Changing an antibody against a HepT-like protein

The target is a HepT-like domain-containing protein from Microcystis, and the sequence shown may be a single domain of it. The binding site combines loops with the neighboring helices, offering acidic, basic and nonpolar side chains as well as exposed backbone. The binder is an antibody Fv. Nothing here rests on measurement; all structures and effects are predicted.

Target sequence: MTNLSIQDRINQELNKIFQALQQLEIFLRELSHQSNVMYQNALINSIALNLHGVYTGIERIFEAIAKKIDQRFPTGDKWHRDLLEQMSVDIPRVRKAVITEETRLILDELRRFRQIED

Starting antibody: VH: EVQLVESGGGLVKPGGSLRLSCAASGFTISDNFMNWVRQAPGKGLEWVGRILPKRYDEPTDYAAPVKGRFTISRDDSKNTLYLQMNSLKSEDTAVYYCTTGVGYSPIAYSMAYWGQGTLVTVSS VL: QSVLTQPPSVSGAPGQRVTISCTGSSSNLGAYYTVYWYQQLPGTAPKLIIYGSSRRVSGVPDRFSASKSGPSASLAITGLQAEDEADYYCQSYDDRLNDAPVFGTGTKVTVL

Structure prediction before any mutation:
């Protein structure tokens, strides 16, 4: 198994995220035209699954940055939250913040909504 | 617990040399960004220099007023940071602090922990 | 040299709100730059109170808050108390100075 460059790993995860976003667009359009309650529930579950996939893909990108660039990865029960925090701050001479504080707050809400803890 | 204790300050004549020490406990200095910050009497905070962690190959950086005159080093076996000050000038008179962030939280990339400071007076 | 500009002083009566501005340039206070705030009580070393532009350090009272918008950051103290009388400094990193820390000029808060 070869080690991918950080660029290649990010591109792989971005492709997965784009696929999930394409599925979300389809299911949201179908939901807006659907009146059958059981079919609506199936669409809602599919939307939730793809939204979780989007968050997981973003988190895997952050994991790659933490491991390959920062060379430090948060440990402990709250590492999902701590990883978001790490991406939101400068590491002097190493890299600028990957996300703004505003983006961190939005992603933290998505993390909690999808029940990704620890 | 994280502690930083500076020592080695004192009175020195212009053109003289002085070496400051910062003894660290509760964490490993080679894993962390270590900074020197100074504060002239009645004045604001001024960054002096830093040494980066071993994982980034330990480069040092200095503020323009001290570059070429000051040298930062550390002794990992003693967990101690040093500031060698040469060609001292009256404008170098200040309290000198060592400071760092510690841990894996975003606080690690800040100046969360400060020593008590050590006074350097450069006067004829 | 690049500096972060703060008002030299602000004052307020007990219970009032005071705000300290911190302004910089594109090289130190842009969208992806993080701002830190320090409190220095008389005769003591500085103490970090805000990190990540808006997050309080554990143990800092919730009457302290901070925000960042564009090239500006601010620290607010509500319910001003006598023990809040101190010097306050913002700090960021400046990419034109090889990511050197840059402190603000400092603000003295006086409680009337």
């Amino acid at each position: 198994m070869t080690n991918l460059s950080i660029q290649d790993r990010i591109n792989q995860e971005l492709n997965k995220i784009f696929q999930a976003l394409q599925q979300l667009e389809i299911f949201l359009r179908e939901l807006s035209h659907q009146s059958n309650v059981m079919y609506q529930n199936a669409l809602i579950n599919s939307i939730a699954l793809n939204l979780h996939g989007v968050y997981t893909g973003i988190e895997r990108i952050f994991e790659a940055i933490a491991k390959k660039i920062d060379q430090r990865f948060p440990t402990g029960d709250k590492w999902h939250r701590d990883l978001l925090e790490q991406m939101s701050v400068d590491i002097p001479r190493v890299r600028k913040a990957v996300i703004t504080e505003e983006t961190r707050l939005i992603l933290d809400e998505l993390r909690r909504f999808r029940q990704i803890e620890d | 617990e994280v502690q930083l204790v500076e020592s080695g300050g004192g009175l020195v004549k212009p053109g003289g040399s002085l070496r400051l020490s910062c003894a660290a406990s509760g964490f490993t200095i080679s894993d962390n960004f270590m900074n020197w910050v100074r504060q002239a009497p009645g004045k604001g905070l001024e960054w002096v220099g830093r040494i980066l962690p071993k994982r980034y190959d330990e480069p040092t950086d200095y503020a323009a007023p001290v570059k070429g005159r000051f040298t930062i080093s550390r002794d990992d076996s003693k967990n101690t940071l040093y500031l060698q000050m040469n060609s001292l000038k009256s404008e170098d008179t200040a309290v000198y602090y060592c400071t760092t962030g510690v841990g894996y939280s975003p606080i690690a990339y800040s100046m969360a922990y400060w020593g008590q400071g050590t006074l350097v007076t450069v006067s004829s | 040299q690049s500096v972060l500009t703060q008002p030299p002083s602000v004052s307020g009566a007990p219970g009032q709100r005071v705000t300290i501005s911190c302004t910089g340039s594109s090289s130190n206070l842009g969208a992806y730059y993080t701002v830190y705030w320090y409190q220095q009580l008389p005769g003591t070393a500085p103490k970090l109170i805000i990190y990540g532009s808006s997050r309080r350090v554990s143990g800092v009272p919730d009457r302290f808050s901070a925000s960042k918008s564009g090239p500006s950051a601010s620290l607010a103290i509500t319910g001003l108390q006598a023990e809040d009388e101190a010097d306050y400094y913002c700090q960021s990193y400046d990419d034109r100075l090889n990511d050197a820390p840059v402190f603000g000029t400092g603000t003295k808060v006086t409680v009337l």

Numbering runs sequentially along each chain. Antibody residues are marked heavy or light, and all others belong to the target. The heavy chain faces D70 to P74, the light chain faces K96 to R104, and both meet the loop from V89 to V94. Each mutant is built on, and compared with, the best design so far, called the baseline.

In this binder, combining light Y33R, T34P and D99Y is predicted to reduce binding. In CDR-L1, light R33 trades contact with K96 for a salt bridge to D90, but light P34, lacking an amide hydrogen, gives up threonine's hydrogen bonds to D90. In CDR-L3, light Y99 loses aspartate's salt bridge to K96 and its hydrogen bond to the R93 backbone. These losses may outweigh the gain.

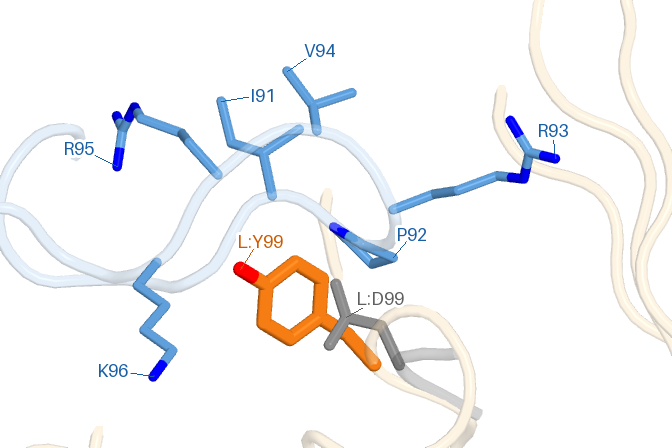
Light D99Y beside target I91 to K96, with the old side chain gray, the new one orange and target residues blue. These views use one predicted model apiece and draw its polar contacts as dashes; the discussion ignores those that don't recur across predictions.

Heavy R55H with light D99Y likely disfavors the modelled complex. Histidine in CDR-H2 removes a positive charge near R72, but also the packing against it, and only grazes D70 and Q71. Light Y99 again spreads along the loop, where broader contact seems a poor substitute for aspartate's polar bonds.

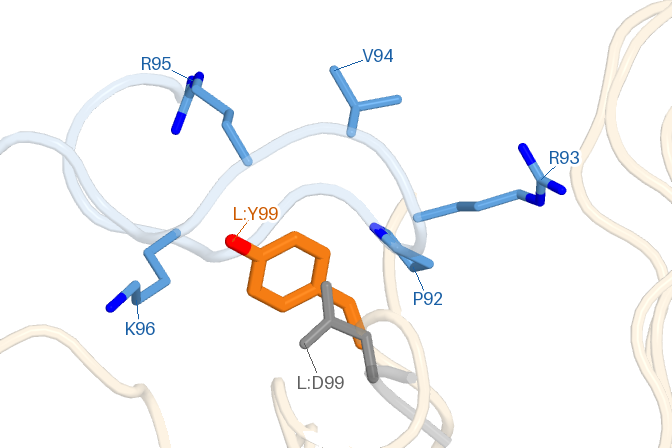
Light D99Y beside target P92 to K96.

Heavy Y109F with light Y93I, set against the baseline, leaves the predicted advantage with the baseline. Heavy F109 in CDR-H3 keeps I91 and adds V89, but light I93 in CDR-L3 leaves P92 for D90. Aromatic rings stack well on proline, so losing that pairing is a plausible cost.

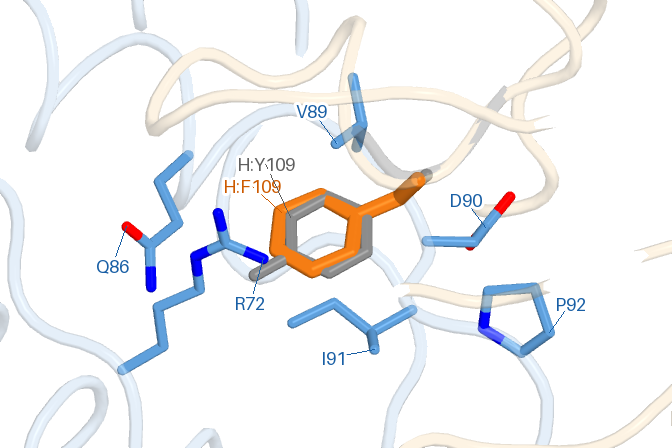
Heavy Y109F with target R72, Q86 and V89 to P92.

Heavy N32E with heavy Y104G is predicted to boost binding. In CDR-H1, glutamate forms a salt bridge with R72 where asparagine had no lasting contact. Glycine in CDR-H3 gives up tyrosine's packing on R72 and P74, and CDR-L1 settles against D90 and K96. R72 may prefer an opposite charge to a ring, although the two changes cannot be separated. Both enter the baseline.

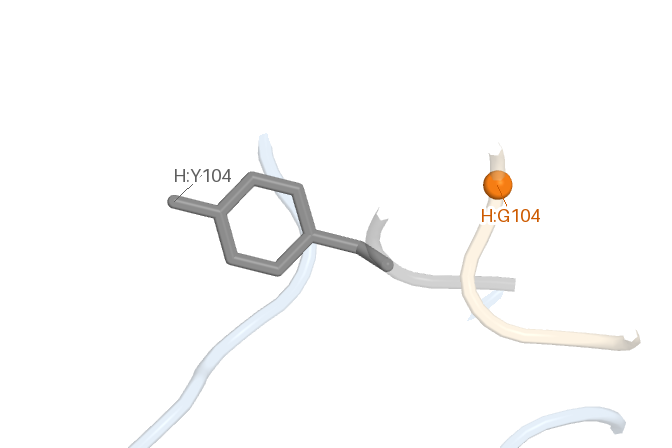
Heavy Y104G, with the old binder laid onto the new pose and no target residue near enough to draw.

Light Y32K with light D95N likely leaves formation of the modelled complex about the same. Light K32 loses tyrosine's packing on D90 and K96, and neutral light N95 loses a salt bridge to K96. Light Y33 moves onto K96 and may partly compensate, but the contacts do not fully explain the tie. Neither change is kept.

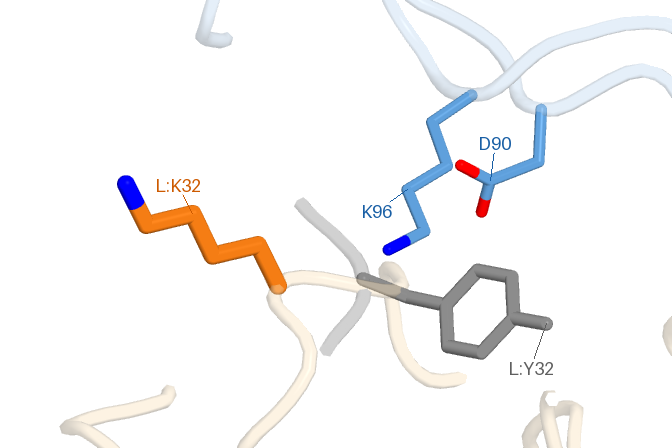
Light Y32K with target D90 and K96.

Heavy Y56D with light Y93A gives the baseline a large predicted advantage. The mutant has no reliable pose, so its contacts are unknown. In the baseline, heavy Y56 in CDR-H2 bonds to the D70 backbone and rests on D70 and V94, while light Y93 covers P92. Removing both rings, and placing an acid near D70, may undermine both chains' hold.

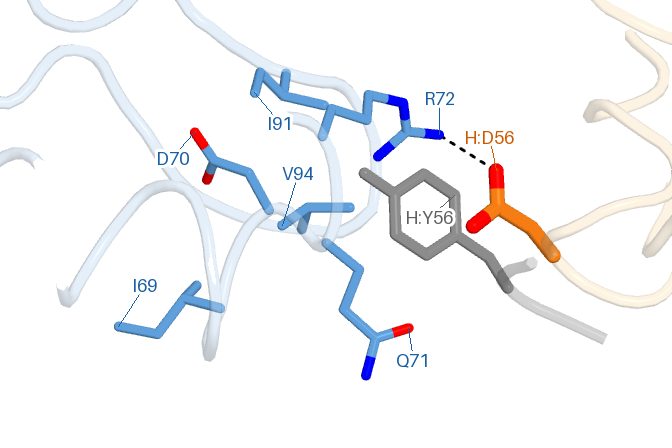
Heavy Y56D with target I69 to R72, I91 and V94.

Heavy Y56A with light T34K is predicted to reduce binding. Alanine can neither bond to D70 nor reach V94. Light K34 still bonds to D90 through its own backbone, but loses threonine's side-chain hydrogen bond and forms no salt bridge in return. Either loss could matter.

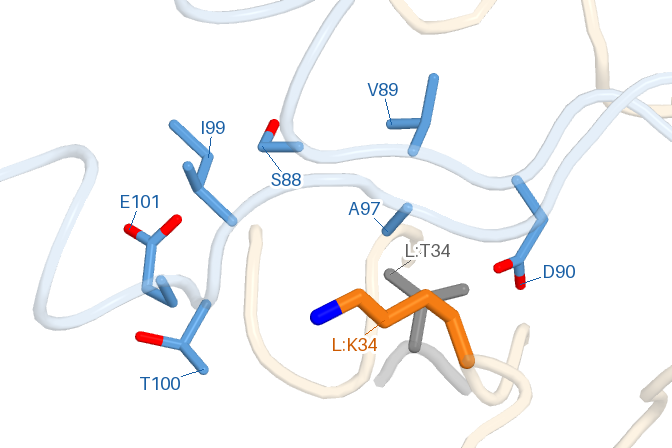
Light T34K with target S88 to D90, A97 and I99 to E101.

Heavy Y56Q with light S54V likely has little effect on the modelled complex. Glutamine keeps the hydrogen bond to the D70 backbone and the contact with V94, while light V54 in CDR-L2 packs against E101, which serine only brushed. Heavy position 56 thus appears to need reach and a hydrogen-bond donor more than a ring. The baseline stands.

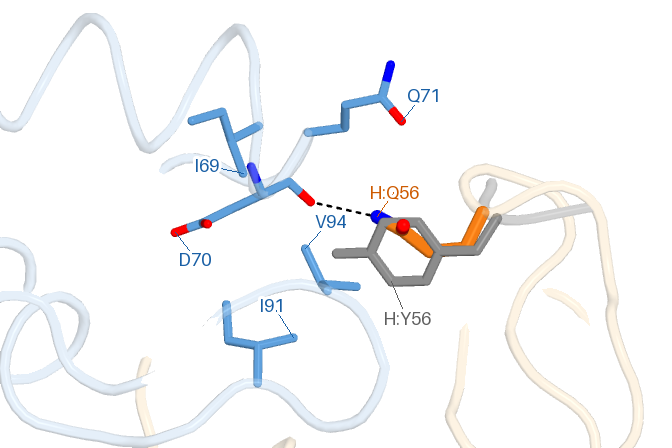
Heavy Y56Q with target I69 to Q71, I91 and V94.

Heavy P106R with light D99Q leaves the baseline ahead in predicted binding. Arginine in CDR-H3 might seem suited to E85, yet it hardly meets the residue that proline packed against. Light Q99 keeps the bond to the R93 backbone and adds one to V94, while light Y32 leaves D90 and K96. The loss of proline's rigidity or aspartate's charge could be responsible.

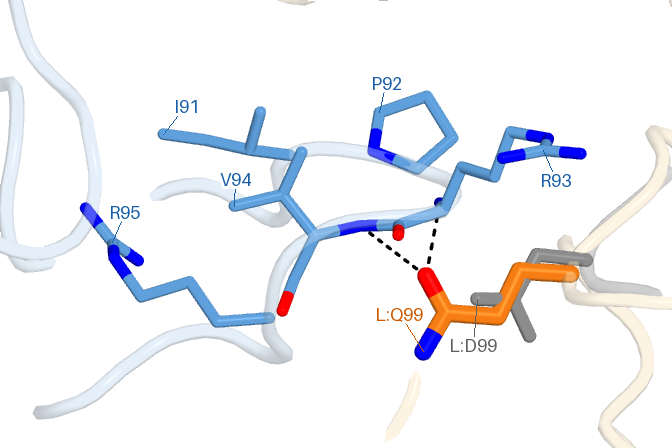
Light D99Q with target I91 to R95.

Heavy P59V with heavy S105L is predicted to lower binding. Leucine in CDR-H3 extends serine's contact with Q86 to R72 and P74. However, valine in CDR-H2 retains little of proline's packing on R93, and heavy R50 leaves R93 too. The added nonpolar contact apparently fails to make up for this.

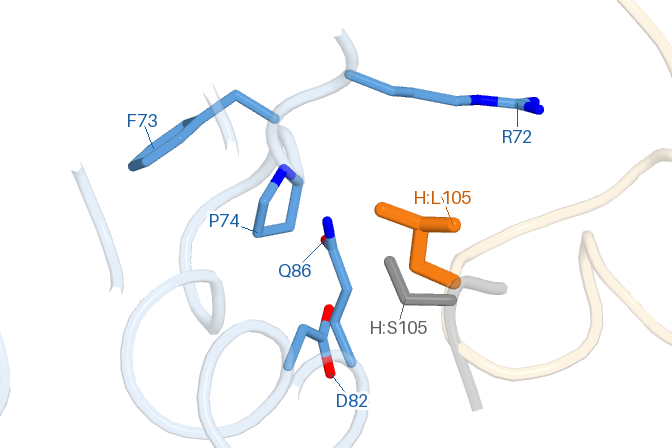
Heavy S105L with target R72 to P74, D82 and Q86.

Heavy D31W with heavy Y56D likely disfavors the modelled complex. Tryptophan in CDR-H1 finds no steady partner where aspartate grazed R72. Heavy D56 loses D70 and V94, and heavy F33 comes away from I91 and P92. As with alanine, a short side chain without a donor seems unsuited to heavy position 56.

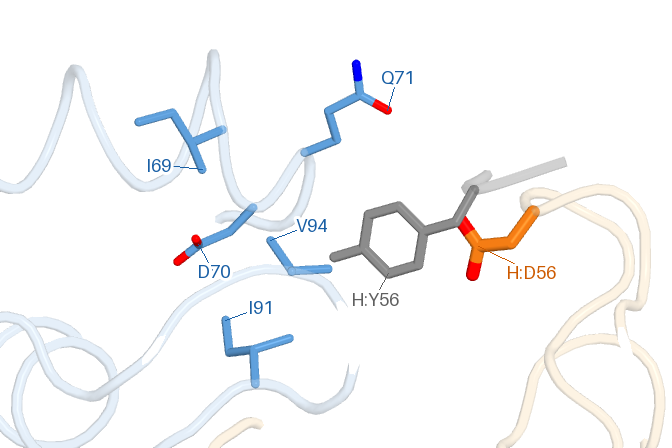
Heavy Y56D with target I69 to Q71, I91 and V94.

Heavy R55F with light Y33S and Y93D gives the predicted advantage to the baseline. Heavy F55 keeps Q71 but loses R72. Light S33 gains a backbone hydrogen bond to D90 at the expense of packing on A97, I99 and T100, and light D93 scarcely reaches P92. All three changes shed packing, which may explain the result.

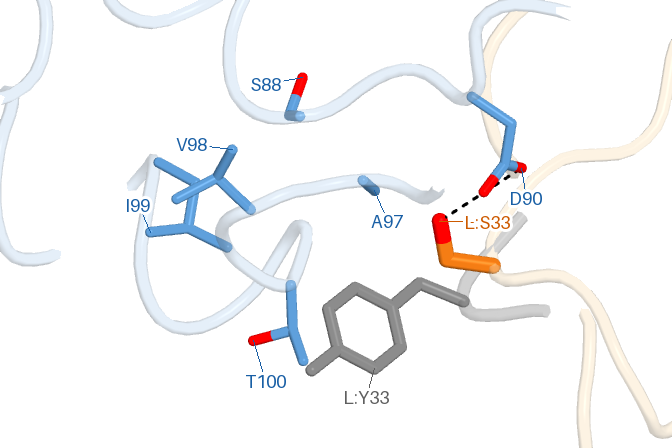
Light Y33S with target S88, D90 and A97 to T100.

Heavy S105R with light Y33E is predicted to strengthen binding. Heavy R105 leaves Q86 to form salt bridges with D82 and E85, despite nearby R81, using a charge that leucine could not offer. Light E33 makes the backbone bond to D90 seen with serine, but also stays on A97 and T100 and bonds to the E101 backbone. Either change could drive the gain, and both enter the baseline.

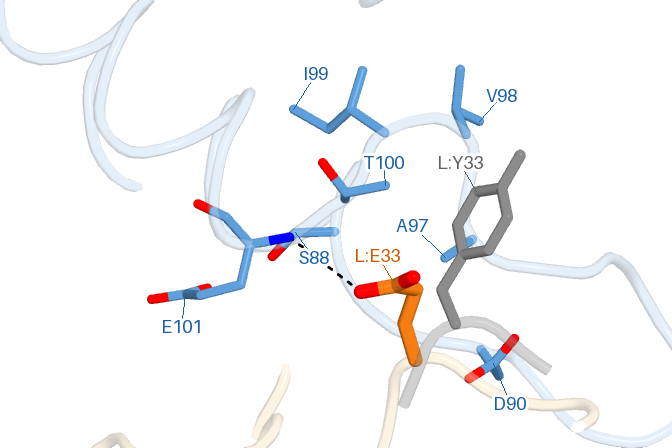
Light Y33E with target S88, D90 and A97 to E101.

Heavy Y56R, G101I and I107P together likely favor the modelled complex. Arginine keeps tyrosine's D70 backbone bond and V94 contact, and adds hydrogen bonds to the I69 backbone and Q71, as suits a long donor. In CDR-H3, heavy I101 and P107 go from no steady contact to brushing P92 and E85, respectively, and may act through loop shape. Heavy R105 loses its salt bridge to D82. All three changes are kept.

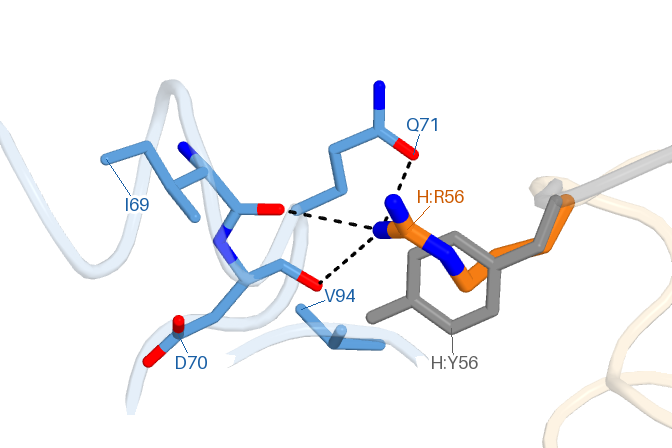
Heavy Y56R with target I69 to Q71 and V94.

This mutant is the best design overall, with a confidently modelled interface and far better predicted binding than the start. It carries heavy N32E, Y56R, G101I, Y104G, S105R and I107P, and light Y33E.

Final antibody: VH: EVQLVESGGGLVKPGGSLRLSCAASGFTISDEFMNWVRQAPGKGLEWVGRILPKRRDEPTDYAAPVKGRFTISRDDSKNTLYLQMNSLKSEDTAVYYCTTIVGGRPPAYSMAYWGQGTLVTVSS VL: QSVLTQPPSVSGAPGQRVTISCTGSSSNLGAYETVYWYQQLPGTAPKLIIYGSSRRVSGVPDRFSASKSGPSASLAITGLQAEDEADYYCQSYDDRLNDAPVFGTGTKVTVL

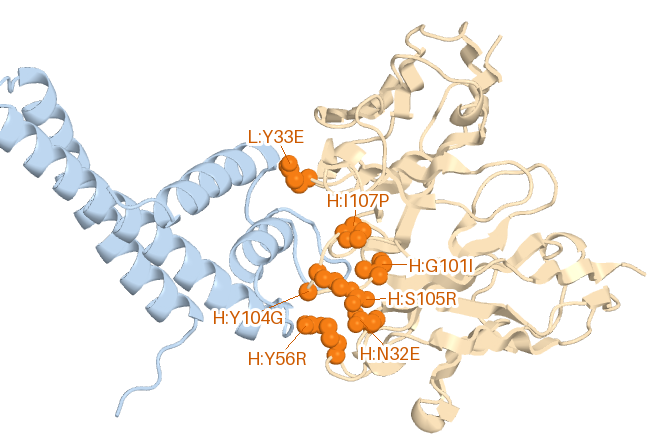
The final complex, with the target pale blue, the binder pale orange and side chains that differ from the start as orange spheres.

Because every change comes with others, the preferences of single positions remain inferences. At I69 to R72, the predictions favor a long hydrogen-bond donor at heavy 56, glutamate at heavy 32 opposite R72, and the original arginine at heavy 55. Over V89, I91 and P92 they favor aromatic rings at heavy 33, heavy 109 and light 93. Along D90 to E101, they favor polar partners: threonine at light 34 for D90, aspartate at light 99 for the R93 backbone, and glutamate at light 33, with heavy D61 pairing with R93 throughout the gain from start to finish. Near D82 and E85 they favor proline at heavy 106 and arginine at heavy 105, although that arginine keeps no steady contact in the final model.

The predictions disfavor alanine or aspartate at heavy 56, removal of the ring at light 93, and replacement of light T34 or D99. Extra bulk, or a charge chosen only because an opposite one lies nearby, is not enough to improve predicted binding.